User: What is the target, and where is the binder modelled to sit?

Reply: It is a PIN domain-containing protein from Methanobrevibacter, possibly just one domain of it. The site is mostly helical, with hydrophobic side chains among charged and polar ones. Every structure and effect described here comes from computational prediction, not measurement.

User: The target sequence is: MTKLLLDSSFIIALFRKNDGLHEKAVNNKDILTENDCYITYGILTEVITILGQKTKDISLVRLVYNYLKDNLNIINEGEIDMYNDNVFAIFEKYNKNNFKVGFIDCSQTIIYNEFNLDYIVSLDKGFKLFEEINLYKLK

The starting design, an 85-residue minibinder, is: METVTMSFEEFKEYGDLLEKFIKFLKRRGKLEELPFARKVVIYFINADDEDLEKELLVVEVFDEKDGKISSFLFLAESPRGYVRR

Modelled complex:
Amino acid sequence: MTKLLLDSSFIIALFRKNDGLHEKAVNNKDILTENDCYITYGILTEVITILGQKTKDISLVRLVYNYLKDNLNIINEGEIDMYNDNVFAIFEKYNKNNFKVGFIDCSQTIIYNEFNLDYIVSLDKGFKLFEEINLYKLK
Amino acid sequence: METVTMSFEEFKEYGDLLEKFIKFLKRRGKLEELPFARKVVIYFINADDEDLEKELLVVEVFDEKDGKISSFLFLAESPRGYVRR
């Protein structure tokens, strides 16, 4: 079973109809049932916050919250030894001249490697900057 | 967001939804839970009233004690007459 790490961008686009990439996310919805899908608690937090802010629909947010808990493997990154120091090292590596990548994006590379995941799924083109991960090819 | 609640017997009349549910259970190794399905709640999360040709549904299936057996996604091709009353 292929192991996928999902970025918040894909999940938000999937469940927010007014997202500019909604149709692309929906066209790829089957990856959620065809693969072993993972998020971190950090990604869960970001999804819930942004979805609530953008939709202003607590019933939708509750539905998505329950869906993610029921169907995805949620990694507690707080249990990883030296996690923040390792994430910060990646952050320094990629942000020496310009600040092009976020701390959460860097954290996903740590999770990808720590858990031997096969691909990162993201609609954020910034992930192309990372050299040591495989990005899932969306249709 | 709109919801529709129905019995599992009524749900079985929606063959493509039923087929998707059975495939979902099979892929998760949970086919043994199929006989316990009693109630289905369908969420129309993109219930826009415009010319919606496709709509993403979240489908939740429950047993007789309201324990959740599954939740899965379904892309409906003609949502106006598909499940809505």
């Amino acid at each position: 079973m292929t192991k996928l790490l999902l970025d918040s961008s894909f999940i938000i686009a999937l469940f927010r109809k007014n997202d500019g990439l909604h149709e692309k996310a929906v066209n790829n919805k089957d990856i959620l049932t065809e693969n072993d899908c993972y998020i971190t608690y950090g990604i869960l937090t970001e999804v819930i916050t942004i979805l609530g802010q953008k939709t202003k629909d607590i019933s939708l947010v509750r539905l998505v919250y329950n869906y993610l808990k029921d169907n995805l493997n949620i990694i507690n990154e707080g249990e990883i030894d030296m996690y923040n120091d390792n994430v910060f090292a990646i952050f320094e590596k990629y942000n020496k001249n310009n600040f092009k990548v976020g701390f959460i994006d860097c954290s996903q590379t740590i999770i990808y490697n720590e858990f031997n995941l096969d691909y990162i799924v993201s609609l954020d083109k910034g992930f192309k900057l990372f050299e040591e991960i495989n990005l899932y090819k969306l249709k | 967001m709109e919801t529709v609640t129905m019995s599992f017997e009524e749900f079985k009349e929606y063959g493509d939804l039923l087929e998707k549910f059975i495939k979902f259970l099979k892929r998760r190794g949970k086919l043994e839970e199929l006989p316990f399905a009693r109630k289905v709640v369908i969420y129309f999360i993109n219930a826009d009233d415009e010319d919606l040709e496709k709509e993403l549904l979240v489908v939740e299936v429950f047993d007789e004690k309201d324990g959740k057996i599954s939740s899965f996604l379904f892309l409906a091709e003609s949502p106006r007459g598909y499940v809505r009353r």

How do they meet?

Reply: The binder's strands lay Leu56, Leu73 and Leu75 across target Leu14, Phe15, Val26, Lys29 and Tyr67. Binder Met1, Tyr43 and Val58 gather around target Leu63, and the binder's second helix meets target Asp30, Thr33 and Glu34. Each trial mutates the binder and is compared with the running best, initially this design.

User: Is the variant with Arg27 to Lys and Leu56 to Asp predicted to bind more strongly?

Reply: No, it appears to bind far more weakly. Binder Arg27 originally hydrogen-bonds to the backbone of target Thr33 and Glu34, while binder Leu56 rests on target Leu14 and Phe15. The variant has no reliable placement. A carboxylate against that hydrophobic pair is a plausible cause, though the two mutations are not separated.

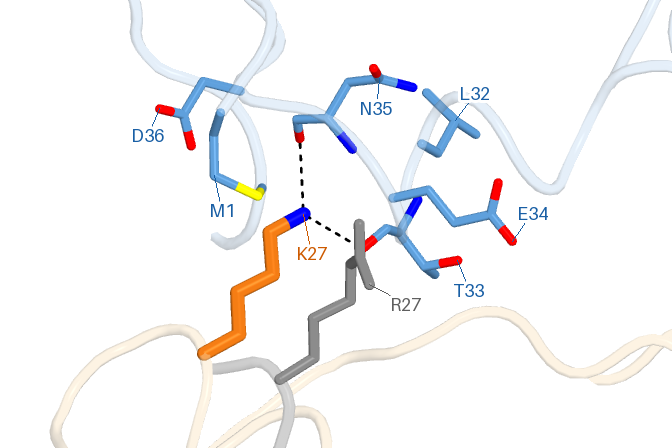
Arg27 to Lys near target Thr33 and Glu34, with the old side chain gray, the new one orange and target residues blue. In every panel, a dashed line is a polar contact in that particular model; the text counts only contacts that most of the models share.

User: Good or bad for binding: Lys20 to Gly, Asp48 to Arg, Leu56 to Glu and Ser71 to Glu?

Reply: Very bad, by the prediction, which finds no convincing complex. Binder Lys20's salt bridge to target Asp30 and binder Ser71's hydrogen bonds to target Asn71 are at stake, while binder Asp48 only grazes target Lys17. An acid again replaces Leu56, and glycine may loosen the helix.

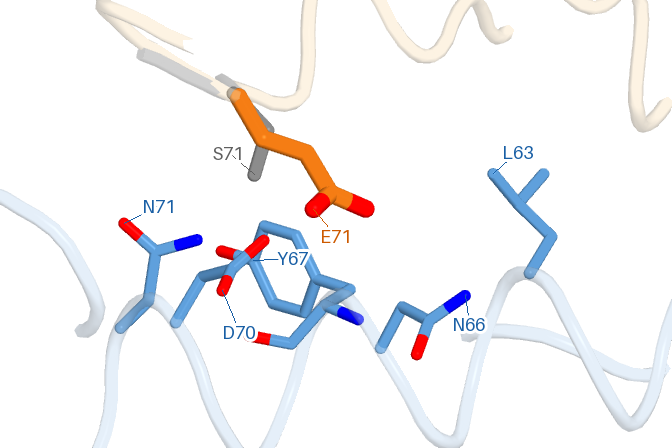
Ser71 to Glu, overlaid on the earlier pose, near target Tyr67, Asp70 and Asn71.

User: Would Arg27 to Leu, Asn46 to Ile, Lys68 to Ile and Leu73 to Ala likely compromise the binder's hold?

Reply: Yes, the predicted hold is far weaker, with no dependable pose. Isoleucines cannot reproduce binder Asn46's hydrogen bond to target His22 or binder Lys68's salt bridge to target Asp70. Alanine probably also leaves a gap where binder Leu73 meets target Phe15, Lys29 and Tyr67.

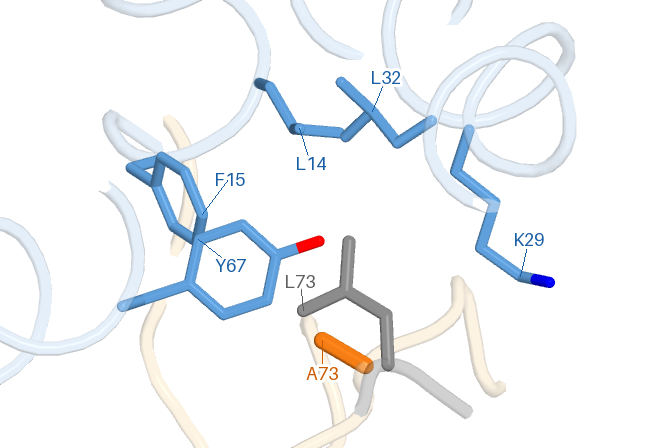
Leu73 to Ala, overlaid on the earlier pose, near target Phe15, Lys29 and Tyr67.

User: With Asn46 to Trp and Ser71 to Tyr, does the binder become less sticky?

Reply: Yes, it is predicted to be much less sticky. Both original side chains are small and polar, hydrogen-bonding to target His22 and Asn71 respectively. Large rings may not fit there, though the variant's placement is too uncertain to show it.

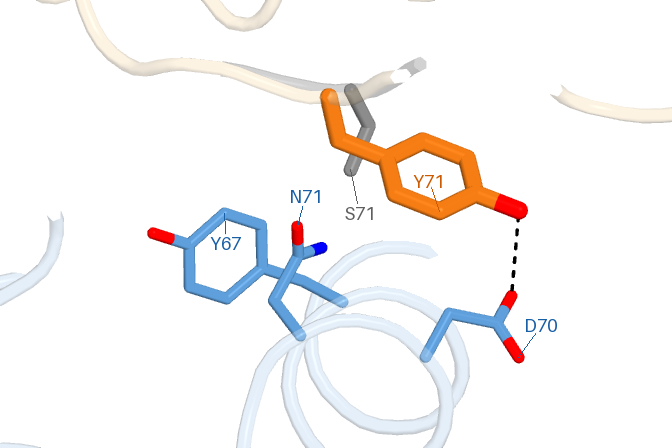
Ser71 to Tyr beside target Tyr67, Asp70 and Asn71.

User: Are Arg27 to Tyr, Ile42 to Gln, Tyr43 to His and Gly81 to Leu likely to make it stickier?

Reply: No, it is expected to be far less sticky, and no clear pose emerges. The mutations alter residues touching target Thr33, Glu34 and Leu63. Binder Ile42 and Gly81 have no lasting target contact, but replacing them could disturb the binder's fold.

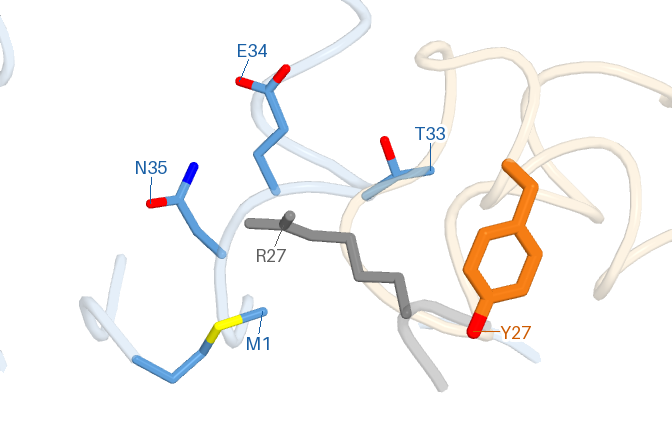
Arg27 to Tyr, overlaid on the earlier pose, near target Thr33 and Glu34.

User: Do Leu34 to Ile and Leu73 to Ala render the binder less effective?

Reply: Yes, far less effective in the prediction, which cannot place it reliably. Binder Leu34 makes no steady target contact and changes conservatively, so suspicion falls on trimming Leu73, whose bulk reaches target Phe15, Lys29 and Tyr67.

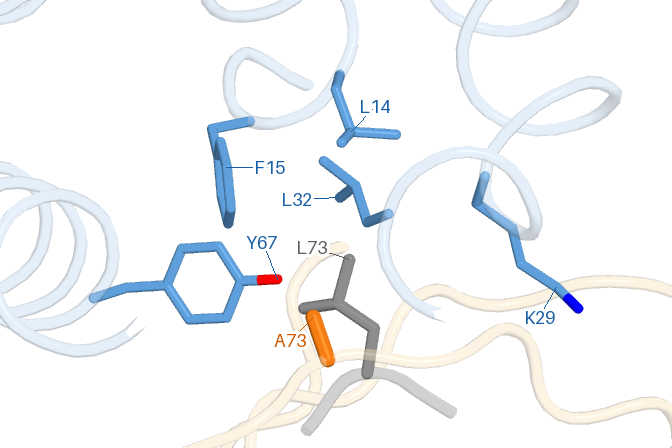
Leu73 to Ala among target Leu14, Phe15, Lys29 and Tyr67.

User: Is the variant with Phe74 to Tyr and Leu75 to Phe predicted to bind more strongly?

Reply: No, it appears to bind more weakly. On the binder's fourth strand, residue 74 still only brushes target Lys29, and Phe75 lies against target Val26 and Lys29 as leucine does. The contacts do not explain the drop, and the starting design remains the running best.

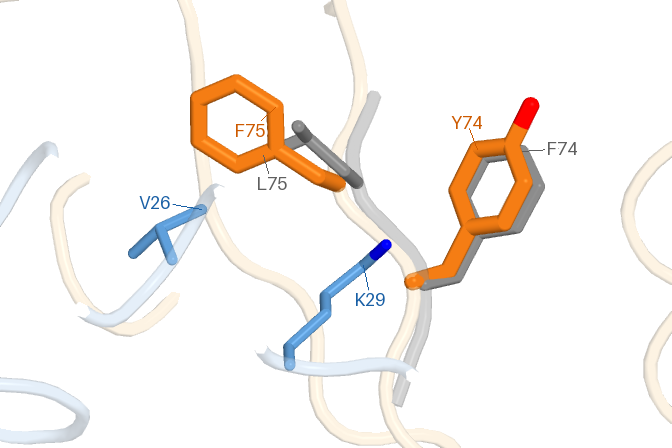
Leu75 to Phe and Phe74 to Tyr beside target Val26 and Lys29.

User: Good or bad for binding: Arg27 to Phe and Arg84 to Lys?

Reply: Good, according to the prediction, and both mutations enter the running best. Binder Phe27 gives up arginine's backbone hydrogen bonds but still rests on target Thr33 and Glu34, perhaps because a flat ring covers their nonpolar parts well. Binder residue 84 has no steady target contact either way, making Phe27 the likelier contributor, though it is not tested alone.

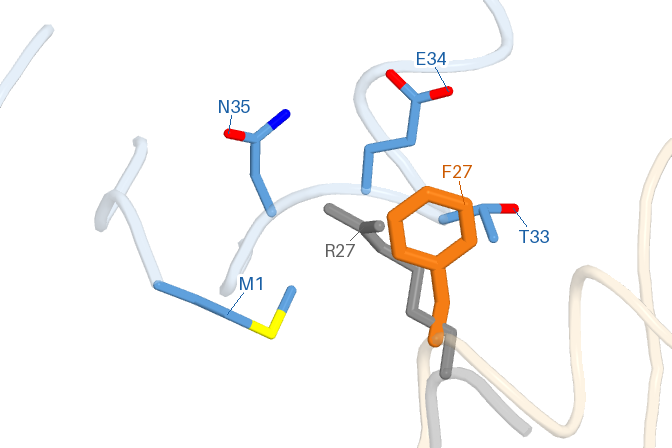
Arg27 to Phe beside target Thr33, Glu34 and Asn35.

User: Would Met1 to Arg and Phe72 to Ser likely compromise the hold?

Reply: Yes, the modelled hold weakens severely, leaving no trustworthy pose. Binder Met1 nestles against target Ser59, Leu60 and Leu63, a largely nonpolar patch that probably suits arginine poorly. Binder Phe72 hardly reaches target Tyr67 but may support the binder's own core.

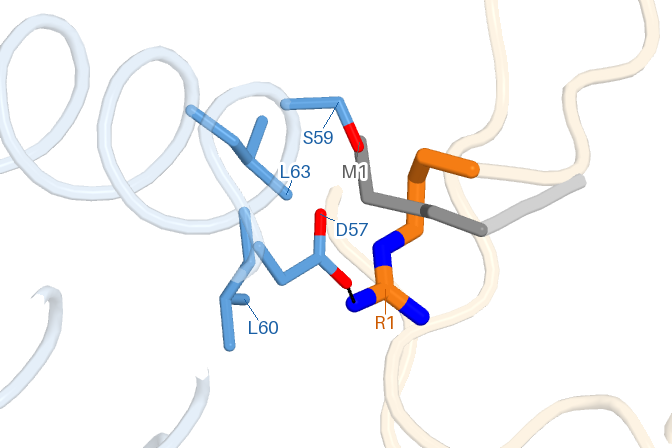
Met1 to Arg near target Ser59, Leu60 and Leu63.

User: With Tyr43 to His and Leu75 to Tyr, does the binder become less sticky?

Reply: No, it is predicted to be about equally sticky, so neither mutation is kept. Binder His43 retains the contact with target Leu63. Binder Tyr75 still covers target Val26 and Lys29 and adds a hydrogen bond to target Glu23. An extra hydrogen bond need not pay, since both partners could otherwise bond to water.

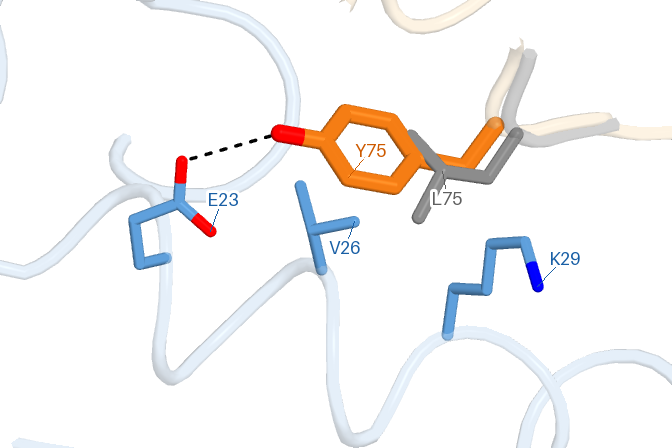
Leu75 to Tyr with target Glu23, Val26 and Lys29.

User: Are Phe27 to Arg, Tyr43 to Glu, Asp49 to Glu and Leu73 to Trp likely to make it stickier?

Reply: No, it is computed to be much less sticky, with its position unresolved. Besides removing binder Phe27, this puts a charge where binder Tyr43 meets target Leu63, and tryptophan may overfill the space beside target Phe15 and Tyr67. Binder Asp49 only skims target Lys17.

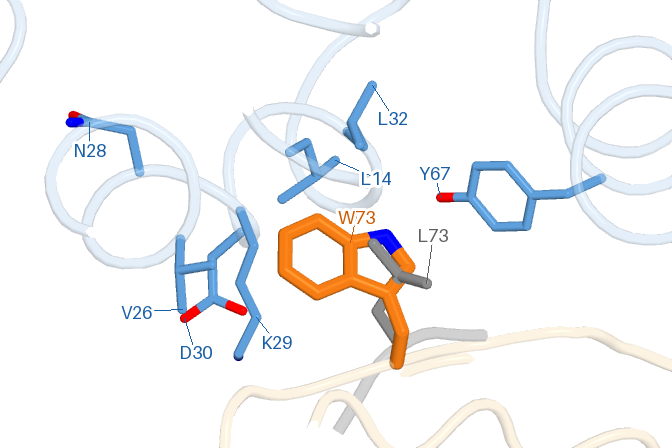
Leu73 to Trp, overlaid on the earlier pose, near target Leu14, Lys29 and Tyr67.

User: Do Lys68 to Val and Leu75 to Lys render the binder less effective?

Reply: Yes, predicted binding falls sharply, and no credible complex forms. Valine cannot keep the salt bridge to target Asp70. Binder Lys75 would also bring positive charge to where leucine touches target Val26 and Lys29, so repulsion may add to the loss.

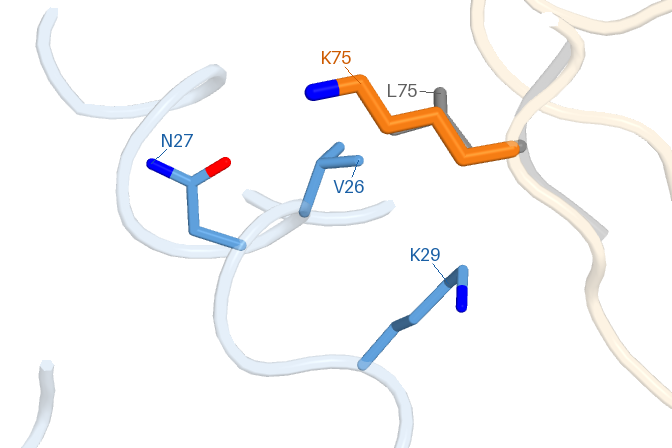
Leu75 to Lys near target Val26, Asn27 and Lys29.

User: Is the variant with Lys20 to Arg and Phe24 to Tyr predicted to bind more strongly?

Reply: No, it appears to bind more weakly. Binder Arg20 forms a salt bridge with target Asp30 but stays near the like-charged target Lys29. Binder Tyr24 turns glancing contacts into packing on target Thr33 and a hydrogen bond to target Asn71, whose backbone also bonds to binder Arg28. Binder Leu56 slips off target Phe15, but this mix of changes does not clearly explain the decline.

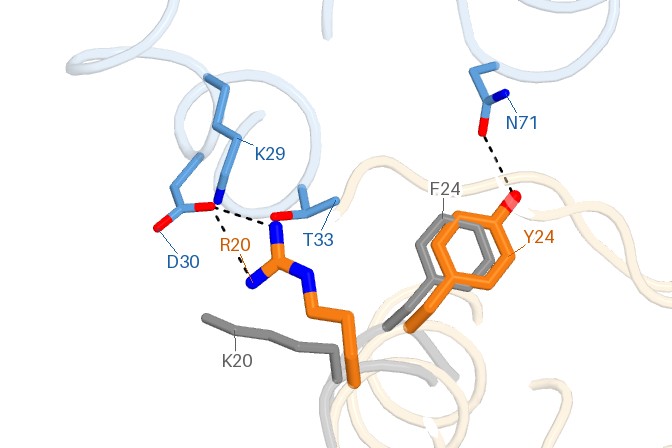
Lys20 to Arg and Phe24 to Tyr with target Lys29, Asp30, Thr33 and Asn71.

User: Good or bad for binding: Asn46 to Leu and Leu56 to Ile?

Reply: Bad, by a wide predicted margin. Binder Leu46 still leans on target Lys17, while binder residue 56 trades target Leu14 and Phe15 for Val26. Farther away, binder Arg28 loses its hydrogen bond to target Asn71. Even these modest changes of shape may shift how the whole binder sits.

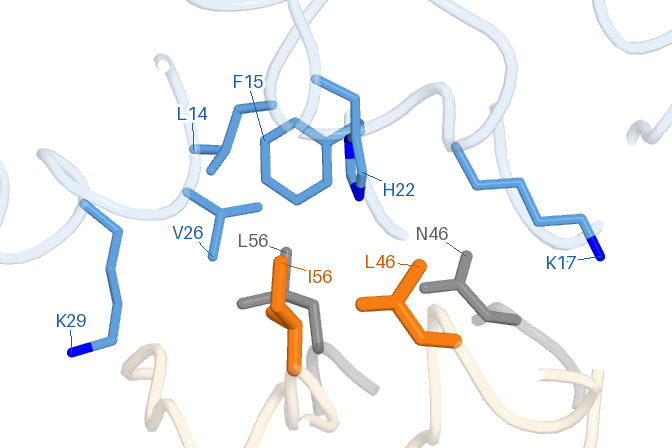
Leu56 to Ile and Asn46 to Leu near target Leu14, Phe15, Lys17 and Val26.

User: Would Phe27 to Ile, Asn46 to Glu, Lys54 to His and Ser71 to Gln likely compromise the hold?

Reply: Yes, a far weaker hold is expected. Binder Ile27 and Glu46 keep their packing partners, binder His54 scarcely meets target Glu23, and binder Gln71 still hydrogen-bonds to target Asn71 while pressing on target Tyr67. However, binder Arg28 leaves target Leu32 and Asn71 for Asn35 and Asp36. The longer Gln71 might displace it, but no mutation is isolated.

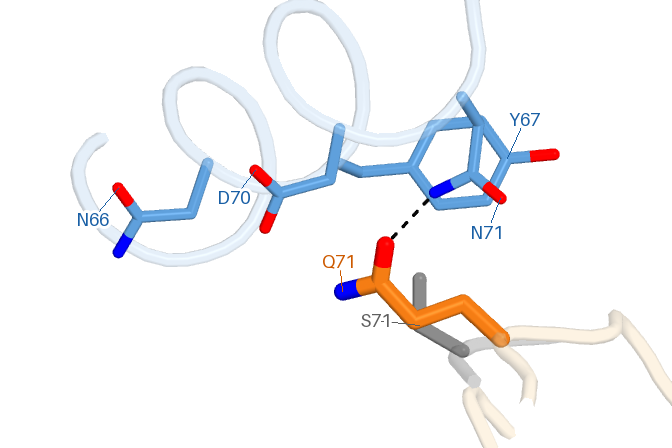
Ser71 to Gln beside target Tyr67, Asp70 and Asn71.

User: With Leu56 to Trp and Leu73 to Val, does the binder become less sticky?

Reply: Yes, much less sticky as modelled, and without a settled pose. Both leucines touch target Phe15 from neighboring strands. Enlarging one and shortening the other could crowd one part of that patch while leaving another uncovered.

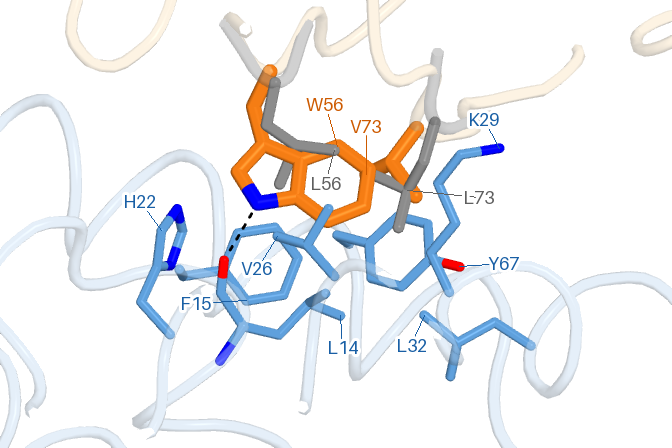
Leu56 to Trp and Leu73 to Val around target Leu14, Phe15 and Tyr67.

User: Are Phe27 to Arg, Arg28 to Lys, Leu56 to Phe and Leu73 to Phe likely to make it stickier?

Reply: No, it is predicted to be far less sticky, with no firm placement. Binder Phe27 is lost, and lysine may not bridge the target's Leu32 backbone and Asn71 as binder Arg28 does. The new phenylalanines are hydrophobic, but their rigid rings may fit around target Phe15 less well than leucines.

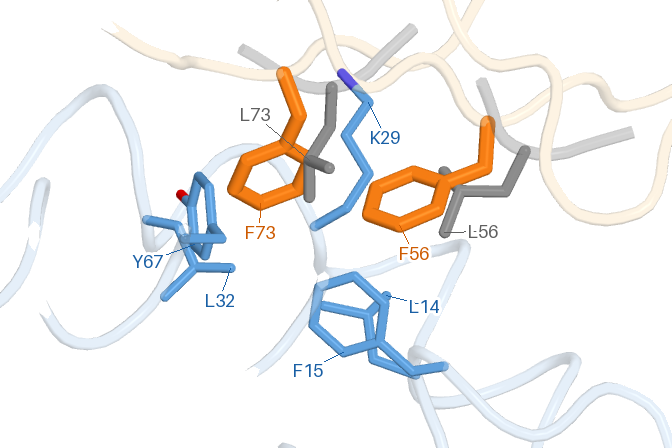
Leu73 to Phe and Leu56 to Phe near target Leu14, Phe15 and Tyr67.

User: Do Glu13 to Lys, Asn46 to Asp, Leu52 to Ile and Ser70 to Ala render the binder less effective?

Reply: No, it is predicted to be more effective, and all four join the running best. Only binder Asp46 contacts the target steadily, exchanging target Lys17 for packing and a hydrogen bond with target His22. A short carboxylate is a plausible partner for histidine, though the other mutations may contribute. Binder Leu73 also gains target Leu14, while binder Leu56 moves from target Leu14 and Phe15 to Val26, so that move alone is unlikely to explain the earlier Ile56 result.

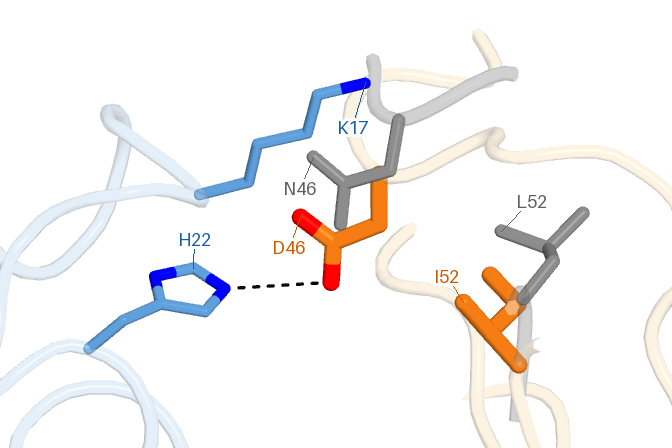
Asn46 to Asp and Leu52 to Ile, with target Lys17 and His22.

User: Is the variant with Arg28 to Pro and Phe74 to Ile predicted to bind more strongly?

Reply: No, it appears to bind far more weakly, and its pose is uncertain. Proline cannot make binder Arg28's hydrogen bonds to the target's Leu32 backbone and Asn71, and it probably distorts the second helix. Binder Phe74 has only marginal contact with target Lys29.

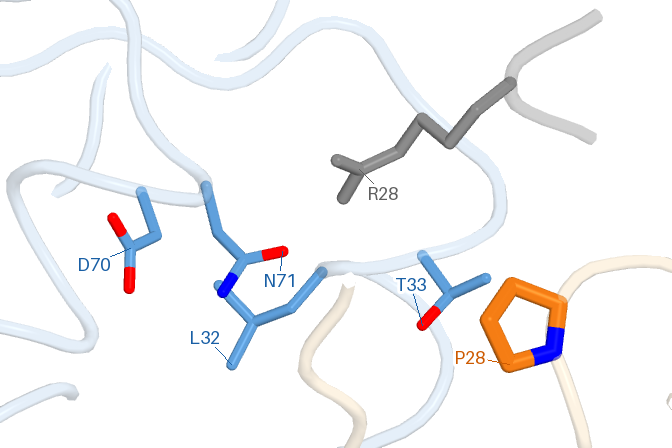
Arg28 to Pro, overlaid on the earlier pose, near target Leu32 and Asn71.

User: Which design is best overall?

Reply: The strongest predicted binder carries Glu13 to Lys, Arg27 to Phe, Asn46 to Asp, Leu52 to Ile, Ser70 to Ala and Arg84 to Lys. It improves on the start, and its interface is modelled confidently.

Its sequence is: METVTMSFEEFKKYGDLLEKFIKFLKFRGKLEELPFARKVVIYFIDADDEDIEKELLVVEVFDEKDGKIASFLFLAESPRGYVKR

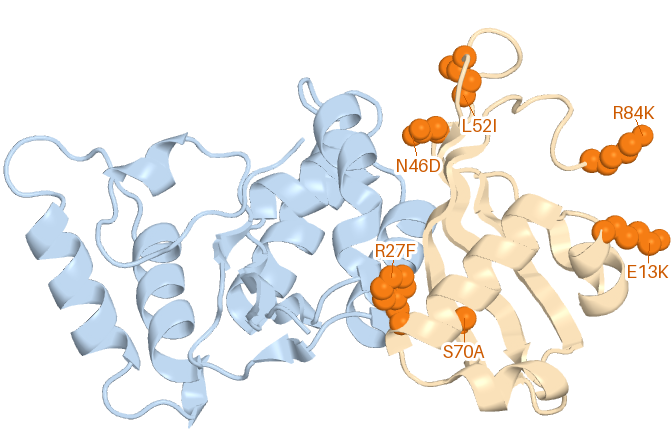
The whole final complex, with the target pale blue, the binder pale orange and side chains that differ from the start as orange spheres.

User: What does this target want from a binder?

Reply: The predictions favor a closely fitted hydrophobic center: binder Leu73 against target Leu14, Phe15, Lys29 and Tyr67, with binder Leu56 and Leu75 on target Val26. Binder Met1, Tyr43 and Val58 cover target Leu63, and binder Phe27 covers target Thr33 and Glu34. Binder His43 and Tyr75 are tolerated together.

Around that center, they favor specific polar partners: binder Asp46 for target His22, binder Arg28 for the target's Leu32 backbone and Asn71, a small binder Ser71 for target Asn71, and binder Lys68 for target Asp70.

They disfavor variants with charges at binder positions 1, 43, 56 or 75, reshaped side chains at 56 or 73, bulky or hydrophobic ones at 46, larger ones at 71, or proline in the contacting helix. Because the mutations come in groups, each single-position preference remains an inference.